Swapping antibody residues against a Paenibacillus XRE family regulator

The target is an XRE family transcriptional regulator from Paenibacillus, possibly just one domain of it: MTRIQFRLVEARKKNGLTPNQVSEATGIDMRTLSGLEKGVLRPDPEKLSKLAKLYEVSVDWLRGHINNPKTTLSEDEKAAANAITSYDLAAFLEQPFEHNGKPLNREAKKKLYVMAQLLLDQDD

The starting antibody Fv, numbered sequentially along each chain: VH: EVQLVESGGGLVQPGGSLRLSCAASGFTVSDYAIHWVRQAPGKGLEWVAAIHLKYRLIYYADSVKGRFTISADTSKNTAYLQMNSLRAEDTAVYYCSRFDNKGTLDVWGQGTLVTVSS VL: DIQMTQSPSSLSASVGDRVTITCRASQDIDDELAWYQQKPGKAPKLLIYSATSLQSGVPSRFSGSRSGTDFTLTISSLQPEDFATYYCQQDYTDPLTFGQGTKVEIK

In silico complex, binder last:
């Protein structure tokens, strides 16, 4: 499981930013930013949101909940939506869904799929 | 095969102007910060300016503020350093460099010489 | 601005010697420090980033270490191609600043 401080450092450096530049862009002071990147401080939701927006990654990725950093709508979310709207259970079951950091098993995926279909069928 | 190539150096009189170019290949100039670093003959390295187009961030050393302007043209994948009101102390080899995804200047050009002399 | 004080300004050494160069930051810069090698007429070459990480393609005889605001570049066994000038540089805050340089000469 990847710790948030390592993802914060990775994301900053991937965007070619110095700590000072992040501080100026987000209003987070340099000492706080250093503490977050060292893992000495825990980011509150507001700071985490500002950093995620600046780095163009999701908050869930920064927390280590998902492995794809660059989605406005995740590829997993797109694939799930397509599987649901096209009534393709097999495609849905092949998606690598996680909930609270745990992979969903096939039975959980089937239940989720059925519930999503029932909600969509209310309009049909 | 990431490369940076500087050009535009030469001899200029005090008070004159030059524009340096930093042509990038193997990466997109807007994705990284581009830095200019200079080295006077027989002296150490001195940071001059930086631009990060993605974040609209531009910084200058105090010694060049108000005289130098850094810019970039994404269609030509090139960064520029416009140097105005040149002084003898601006005489140096000017390098451009990329601030990479490891958080440091990893790729440097070979430099272009600017000589400011009467 | 963060001042980087590099020492010594020059040193003489023989092939095979262990060489140590020190750089002190005027304030805490975390591990945001790089080491460069420069040969006459050439651009600087990155050796070490993030204080201790070896750049790809750089020989393992080069290493970096940190103790607080003191940073050290070590060459464990000096080779003929290592005679050059070495610079530290902080990338913690703008303006980026360099040490004054250390010239390593053959004895």
């Amino acid at each position: 499981m990847t710790r948030i401080q390592f993802r914060l450092v990775e994301a900053r450096k991937k965007n070619g930013l110095t700590p000072n530049q992040v501080s100026e862009a987000t209003g987070i002071d340099m000492r706080t930013l250093s503490g977050l990147e060292k893992g000495v401080l825990r980011p509150d939701p507001e700071k985490l949101s500002k950093l995620a927006k600046l780095y163009e990654v999701s908050v869930d990725w920064l927390r280590g909940h998902i492995n794809n950093p660059k989605t406005t709508l995740s590829e997993d979310e797109k694939a799930a939506a397509n599987a649901i709207t096209s009534y393709d259970l097999a495609a849905f079951l092949e998606q690598p869904f996680e909930h609270n950091g745990k992979p969903l098993n096939r039975e959980a995926k089937k239940k989720l799929y059925v519930m999503a279909q029932l909600l969509l069928d209310q309009d049909d | 095969e990431v490369q940076l190539v500087e050009s535009g150096g030469g001899l200029v009189q005090p008070g004159g102007s030059l524009r340096l170019s930093c042509a990038a290949s193997g990466f997109t100039v807007s994705d990284y910060a581009i830095h200019w670093v200079r080295q006077a003959p027989g002296k150490g390295l001195e940071w001059v300016a930086a631009i990060h187009l993605k974040y609209r961030l531009i910084y200058y050393a105090d010694s060049v503020k108000g005289r130098f302007t850094i810019s970039a043209d994404t269609s030509k994948n090139t960064a520029y350093l416009q140097m105005n009101s040149l002084r003898a102390e601006d005489t140096a080899v000017y390098y451009c460099s990329r601030f990479d995804n490891k958080g440091t200047l990893d790729v440097w050009g070979q430099g272009t010489l600017v000589t400011v002399s009467s | 601005d963060i001042q980087m004080t590099q020492s010594p300004s020059s040193l003489s050494a023989s092939v095979g010697d262990r060489v140590t160069i020190t750089c002190r930051a005027s304030q805490d810069i975390d591990d945001e420090l790089a080491w460069y090698q420069q040969k006459p007429g050439k651009a600087p070459k990155l050796l070490i980033y993030s204080a201790t990480s070896l750049q790809s393609g750089v020989p393992s005889r080069f290493s970096g270490s940190r103790s607080g605001t003191d940073f050290t570049l070590t060459i464990s066994s000096l080779q003929p191609e290592d005679f050059a000038t070495y610079y530290c540089q902080q990338d913690y805050t703008d303006p980026l600043t360099f040490g004054q340089g250390t010239k390593v000469e053959i004895k």

All structures and binding effects here are computed, not measured.

The first variant is heavy Y59F. Tyr59, in CDR-H2, rests against target Gln21 and Glu24 and hydrogen bonds to Glu24. Predicted binding is weaker, so Tyr stays. The model cannot place this variant reliably, but Phe lacks the hydroxyl, which suggests that Glu24 needs a polar partner.

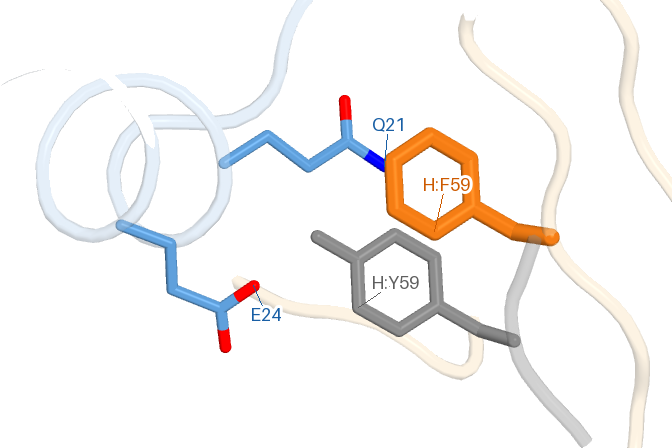
Heavy Y59F beside target Gln21 and Glu24, with the old side chain gray, the new one orange and target residues blue. These views use one predicted model apiece and draw its polar contacts as dashes; some don't hold up in repeat predictions, and the text doesn't count them.

Next is light Y92W, in CDR-L3. Tyr92 lies against target Pro19 and Met30 and makes a backbone-to-backbone hydrogen bond with Asn20. Predicted binding hardly moves, and the swap is left out. Trp keeps those contacts, while light Glu32 gains contact with target Pro19 and light Asp28 loses its salt bridge to target Lys38, changes that may cancel.

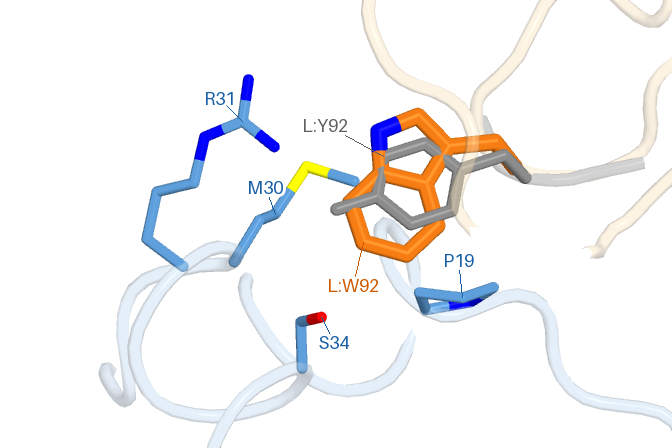
Light Y92W with target Pro19, Met30, Arg31 and Ser34.

Heavy H52Y changes a CDR-H2 histidine that hydrogen bonds to the backbone of target Asn15. Predicted binding is stronger, and this becomes the parent sequence for further swaps. Tyr preserves the bond and also reaches target Leu17, probably adding useful nonpolar contact. Light Glu32 settles against target Pro19 too.

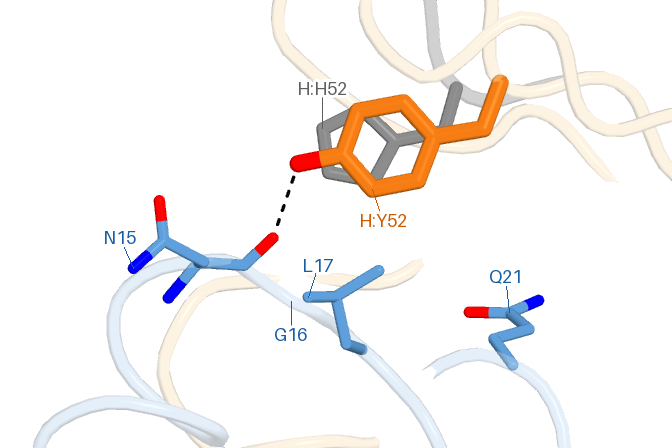
Heavy H52Y with target Asn15, Gly16, Leu17 and Gln21.

Light Y92W returns, now alongside heavy Tyr52, with light Tyr92 still touching target Pro19, Asn20 and Met30. This time predicted binding is stronger, and Trp is carried forward. It has the same partners as Tyr, and light Asp28 again loses target Lys38. A broader ring may suit the proline and methionine, but the contacts don't explain why it helps only now.

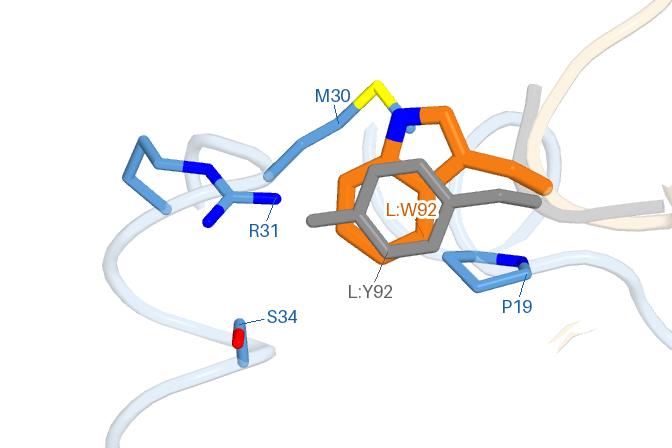
Light Y92W with target Pro19, Met30, Arg31 and Ser34.

Heavy Y55F alters a CDR-H2 tyrosine that leans on target Leu17 and Leu54 and hydrogen bonds to Asn15 and the Leu54 backbone. The result is weaker predicted binding, and the parent sequence stands. Phe touches the same residues but cannot form the hydroxyl's bonds, the likely cost in this background.

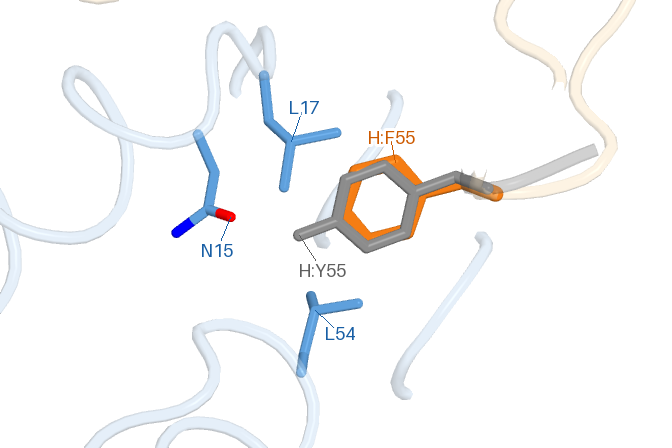
Heavy Y55F with target Asn15, Leu17 and Leu54.

In heavy Y52Q, the outgoing Tyr sits against target Asn15 and Leu17 and bonds to the Asn15 backbone. Predicted binding is far weaker, so Tyr is retained. No dependable structure emerges. Since Gln can also donate hydrogen bonds, the missing piece may be the rigid ring that His and Tyr share.

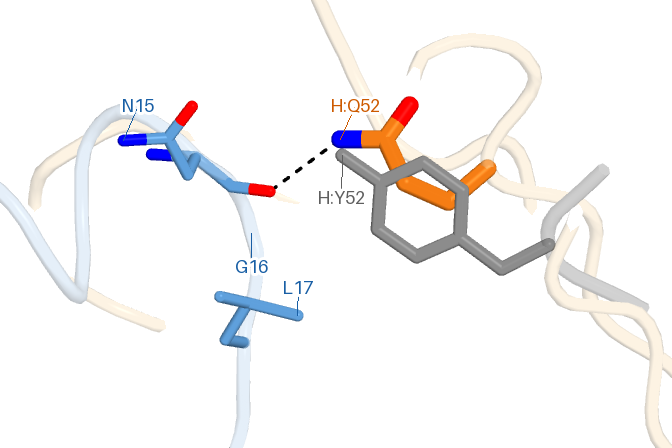
Heavy Y52Q with target Asn15, Gly16 and Leu17.

Light D30T takes on CDR-L1, where Asp30 has a salt bridge to target Lys38 and a hydrogen bond to Ser34. Predicted binding comes out weaker, and the swap is dropped. Thr only grazes those residues, and being neutral, it presumably serves this basic patch less well.

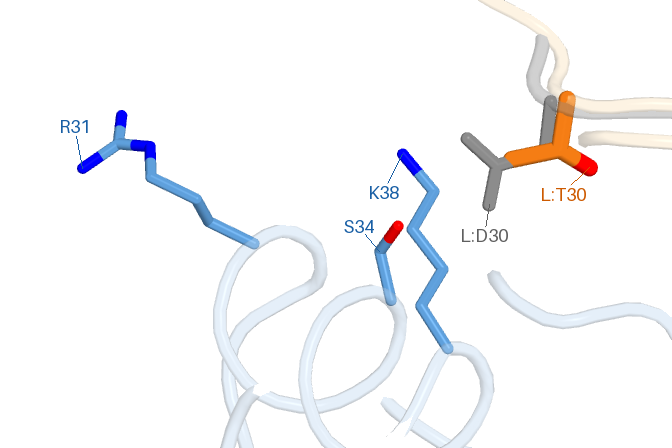
Light D30T with target Arg31, Ser34 and Lys38.

Light D91T replaces a CDR-L3 aspartate that merely brushes target Thr18 and Pro19. Stronger predicted binding makes this the new parent sequence. Thr is just as remote, but its neighbors change: light Asp94 gains contact and a backbone hydrogen bond with target Asn20, light Leu96 meets target Thr18, and light Thr93 loses its bond to Asn20. The benefit looks indirect, perhaps from how the loop sits.

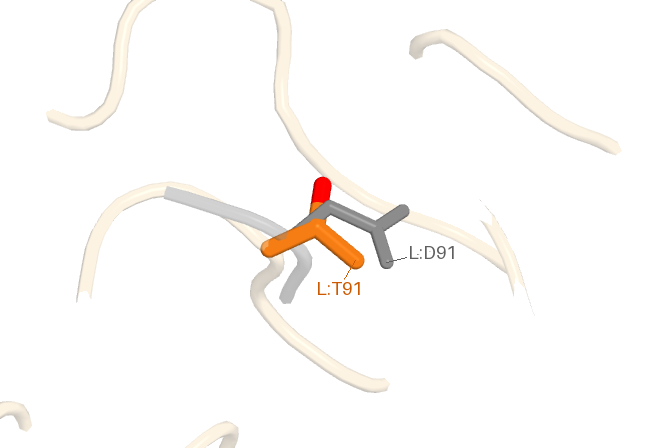
Light D91T, with no target residue near enough to draw.

Then comes heavy Y55F + heavy N101D + light D94E. Heavy Tyr55 holds target Asn15, Leu17 and Leu54 as before, heavy Asn101 in CDR-H3 touches target Lys14, and light Asp94 hydrogen bonds to target Thr18, Asn20 and Gln21. Predicted binding is stronger, and all three swaps join the parent sequence.

Phe55 keeps its packing without the hydrogen bonds, and Asp101 stays against Lys14, where its charge may help, although no salt bridge appears. Glu94 still bonds to the same partners but gives up its backbone bond and packing with Asn20, while light Thr93 gains target Met30. No single swap can take the credit, and since Y55F alone was unfavorable earlier, it may just be riding along.

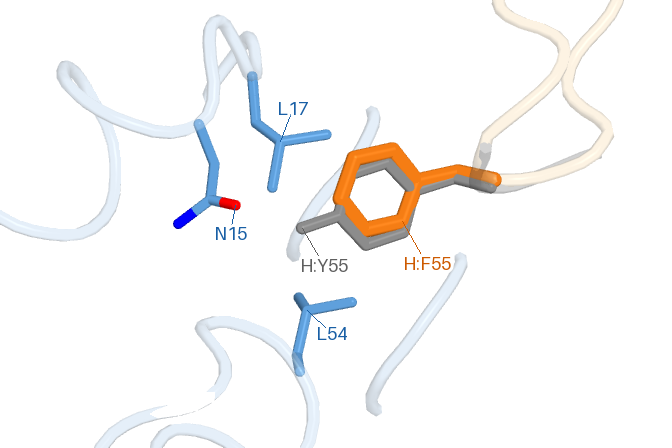
Heavy Y55F with target Asn15, Leu17 and Leu54.

Light D30Y + W92L + E94R spans CDR-L1 and CDR-L3. Asp30 now pairs with target Arg31 and Lys38 and bonds to Ser34. Trp92 covers target Pro19, Met30, Arg31 and Ser34 and keeps its backbone bond to Asn20, while Glu94 bonds to target Thr18, Asn20 and Gln21. Predicted binding is much weaker, and none of the swaps is kept. The model finds no trustworthy arrangement. Losing the acids or the large ring could each hurt, and this variant can't separate them.

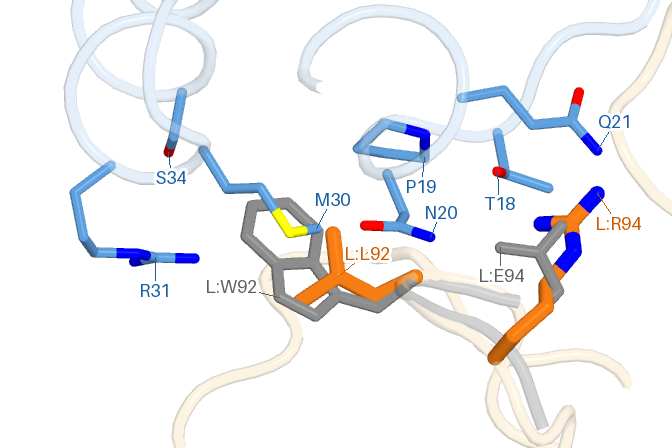
Light W92L and E94R, overlaid on the parent sequence's pose, with target Thr18, Pro19, Asn20, Gln21, Met30, Arg31 and Ser34.

Heavy F99Y adds a hydroxyl to the CDR-H3 ring lying on target Gly16 and Thr18. Predicted binding is essentially unchanged, so Phe remains. Tyr lies on the same residues, and its hydroxyl apparently finds no partner.

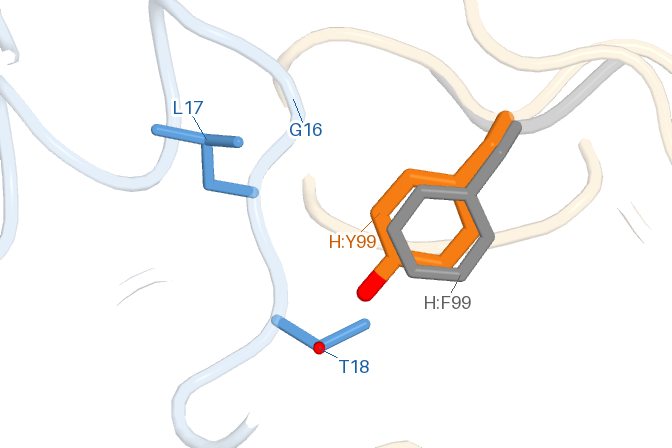
Heavy F99Y with target Gly16, Leu17 and Thr18.

With heavy L57N, the CDR-H2 leucine touching target Gln21 becomes polar. Predicted binding is about level, and Leu stays. Asn only skims target Leu17 and Gln21. Elsewhere, heavy Tyr52 meets target Gly16, light Glu94 nestles against target Thr18, and light Asp28 regains target Lys38. Either these compensate or the leucine contributes little.

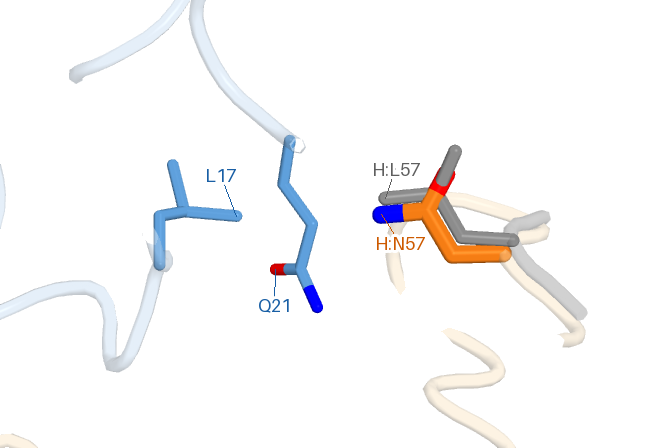
Heavy L57N with target Leu17 and Gln21.

Heavy Y59K revisits the tyrosine that lies along target Gln21 and bonds to Glu24. There is no real change in predicted binding, and the parent sequence keeps Tyr. Lys trades the ring's contacts for a salt bridge to Glu24, and heavy Tyr52 picks up target Gly16. Together with the Phe result, this points to a polar partner for Glu24 mattering more than a ring.

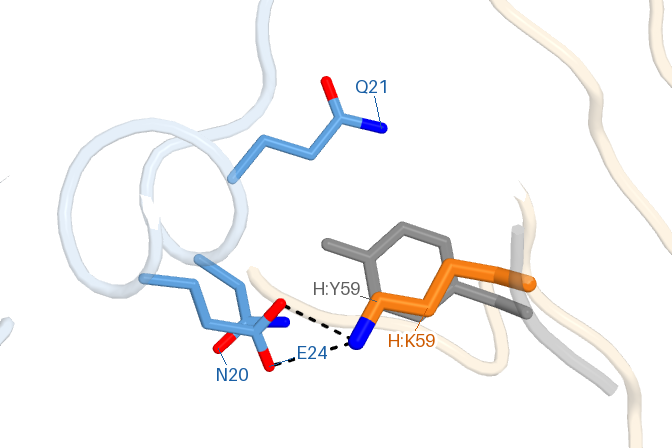
Heavy Y59K with target Asn20, Gln21 and Glu24.

Heavy L57S shortens the leucine beside target Gln21. Predicted binding holds steady, and the swap is not adopted. Ser makes no lasting contact, while light Glu94 again settles against target Thr18. With Asn and Ser both tolerated, position 57 seems to carry little of the interface.

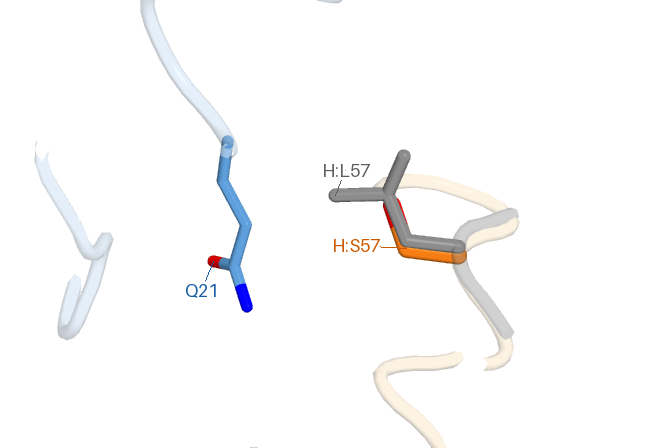
Heavy L57S with target Gln21.

Light E94R, on its own, reverses the charge of the residue bonded to target Thr18, Asn20 and Gln21. Predicted binding is far weaker, so Glu stays. There is no reliable structure to inspect, but Arg is bulkier and its side chain cannot accept hydrogen bonds as Asp and Glu do. This swap could be enough to explain the earlier light-chain triple, leaving the effects of D30Y and W92L unknown.

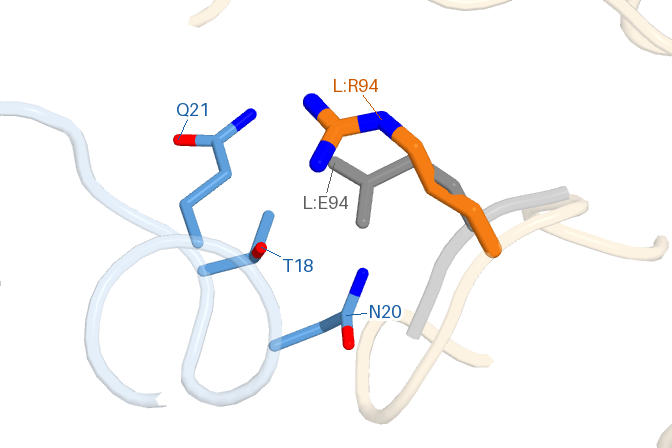
Light E94R, overlaid on the parent sequence's pose, with target Thr18, Asn20 and Gln21.

Light T93V exchanges a hydroxyl for a methyl. At this stage Thr93 hydrogen bonds to target Asn20 and touches both it and Met30. Predicted binding is much the same, and Thr is retained. Val keeps only the packing against Asn20, so the hydrogen bond looks dispensable.

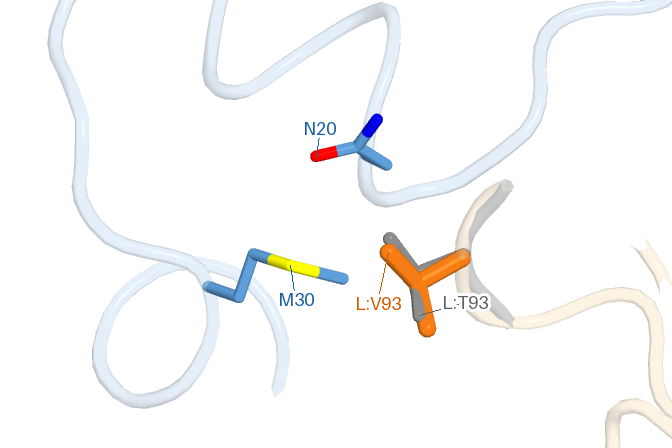
Light T93V with target Asn20 and Met30.

Heavy F99L + heavy D101G + light T93G trims the side chains that touch, respectively, target Gly16 and Thr18, Lys14, and Asn20 and Met30. Predicted binding is weaker, and the variant is set aside. Leu99 reaches only Gly16, the glycines scarcely meet the target, and heavy Phe55 loses target Asn15, although light Glu94 gains packing on target Gln21. Reduced contact and floppier loops are plausible causes, but no one swap can be blamed.

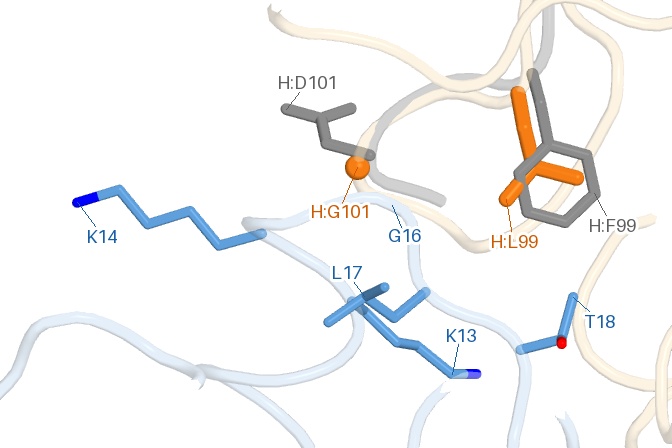
Heavy F99L and D101G with target Lys13, Lys14, Gly16, Leu17 and Thr18.

The best design is therefore heavy H52Y + Y55F + N101D with light D91T + Y92W + D94E. Its predicted binding is far stronger than the start's, and its interface is modelled with confidence: VH: EVQLVESGGGLVQPGGSLRLSCAASGFTVSDYAIHWVRQAPGKGLEWVAAIYLKFRLIYYADSVKGRFTISADTSKNTAYLQMNSLRAEDTAVYYCSRFDDKGTLDVWGQGTLVTVSS VL: DIQMTQSPSSLSASVGDRVTITCRASQDIDDELAWYQQKPGKAPKLLIYSATSLQSGVPSRFSGSRSGTDFTLTISSLQPEDFATYYCQQTWTEPLTFGQGTKVEIK

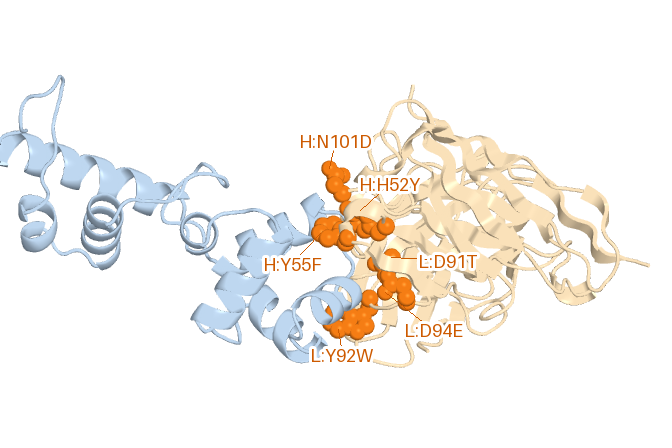
The final complex, with the target pale blue, the binder pale orange and side chains that differ from the start as orange spheres.

On the heavy chain, the predictions favor Tyr52, a ring that bonds to the target Asn15 backbone and reaches Leu17, and Tyr or Lys at 59 to engage target Glu24. An aromatic at 55 covers target Leu17 and Leu54, with Tyr preferred in the only direct comparison. Phe and Tyr serve equally at 99, over target Gly16 and Thr18, and position 57 is forgiving.

On the light chain, they favor Asp30 facing target Arg31 and Lys38, an acid at 94 for target Thr18, Asn20 and Gln21, Thr over Asp at 91, and, at least with heavy Tyr52 present, Trp92 over target Pro19 and Met30. The final model also pairs light Glu32 with target Arg12 and Lys13, and heavy Lys54 with target Glu56, though neither position was varied. The predictions argue most against Arg at light 94 and Gln at heavy 52, and also against Thr at light 30, Phe at heavy 59, and shrinking heavy 99, heavy 101 and light 93 together.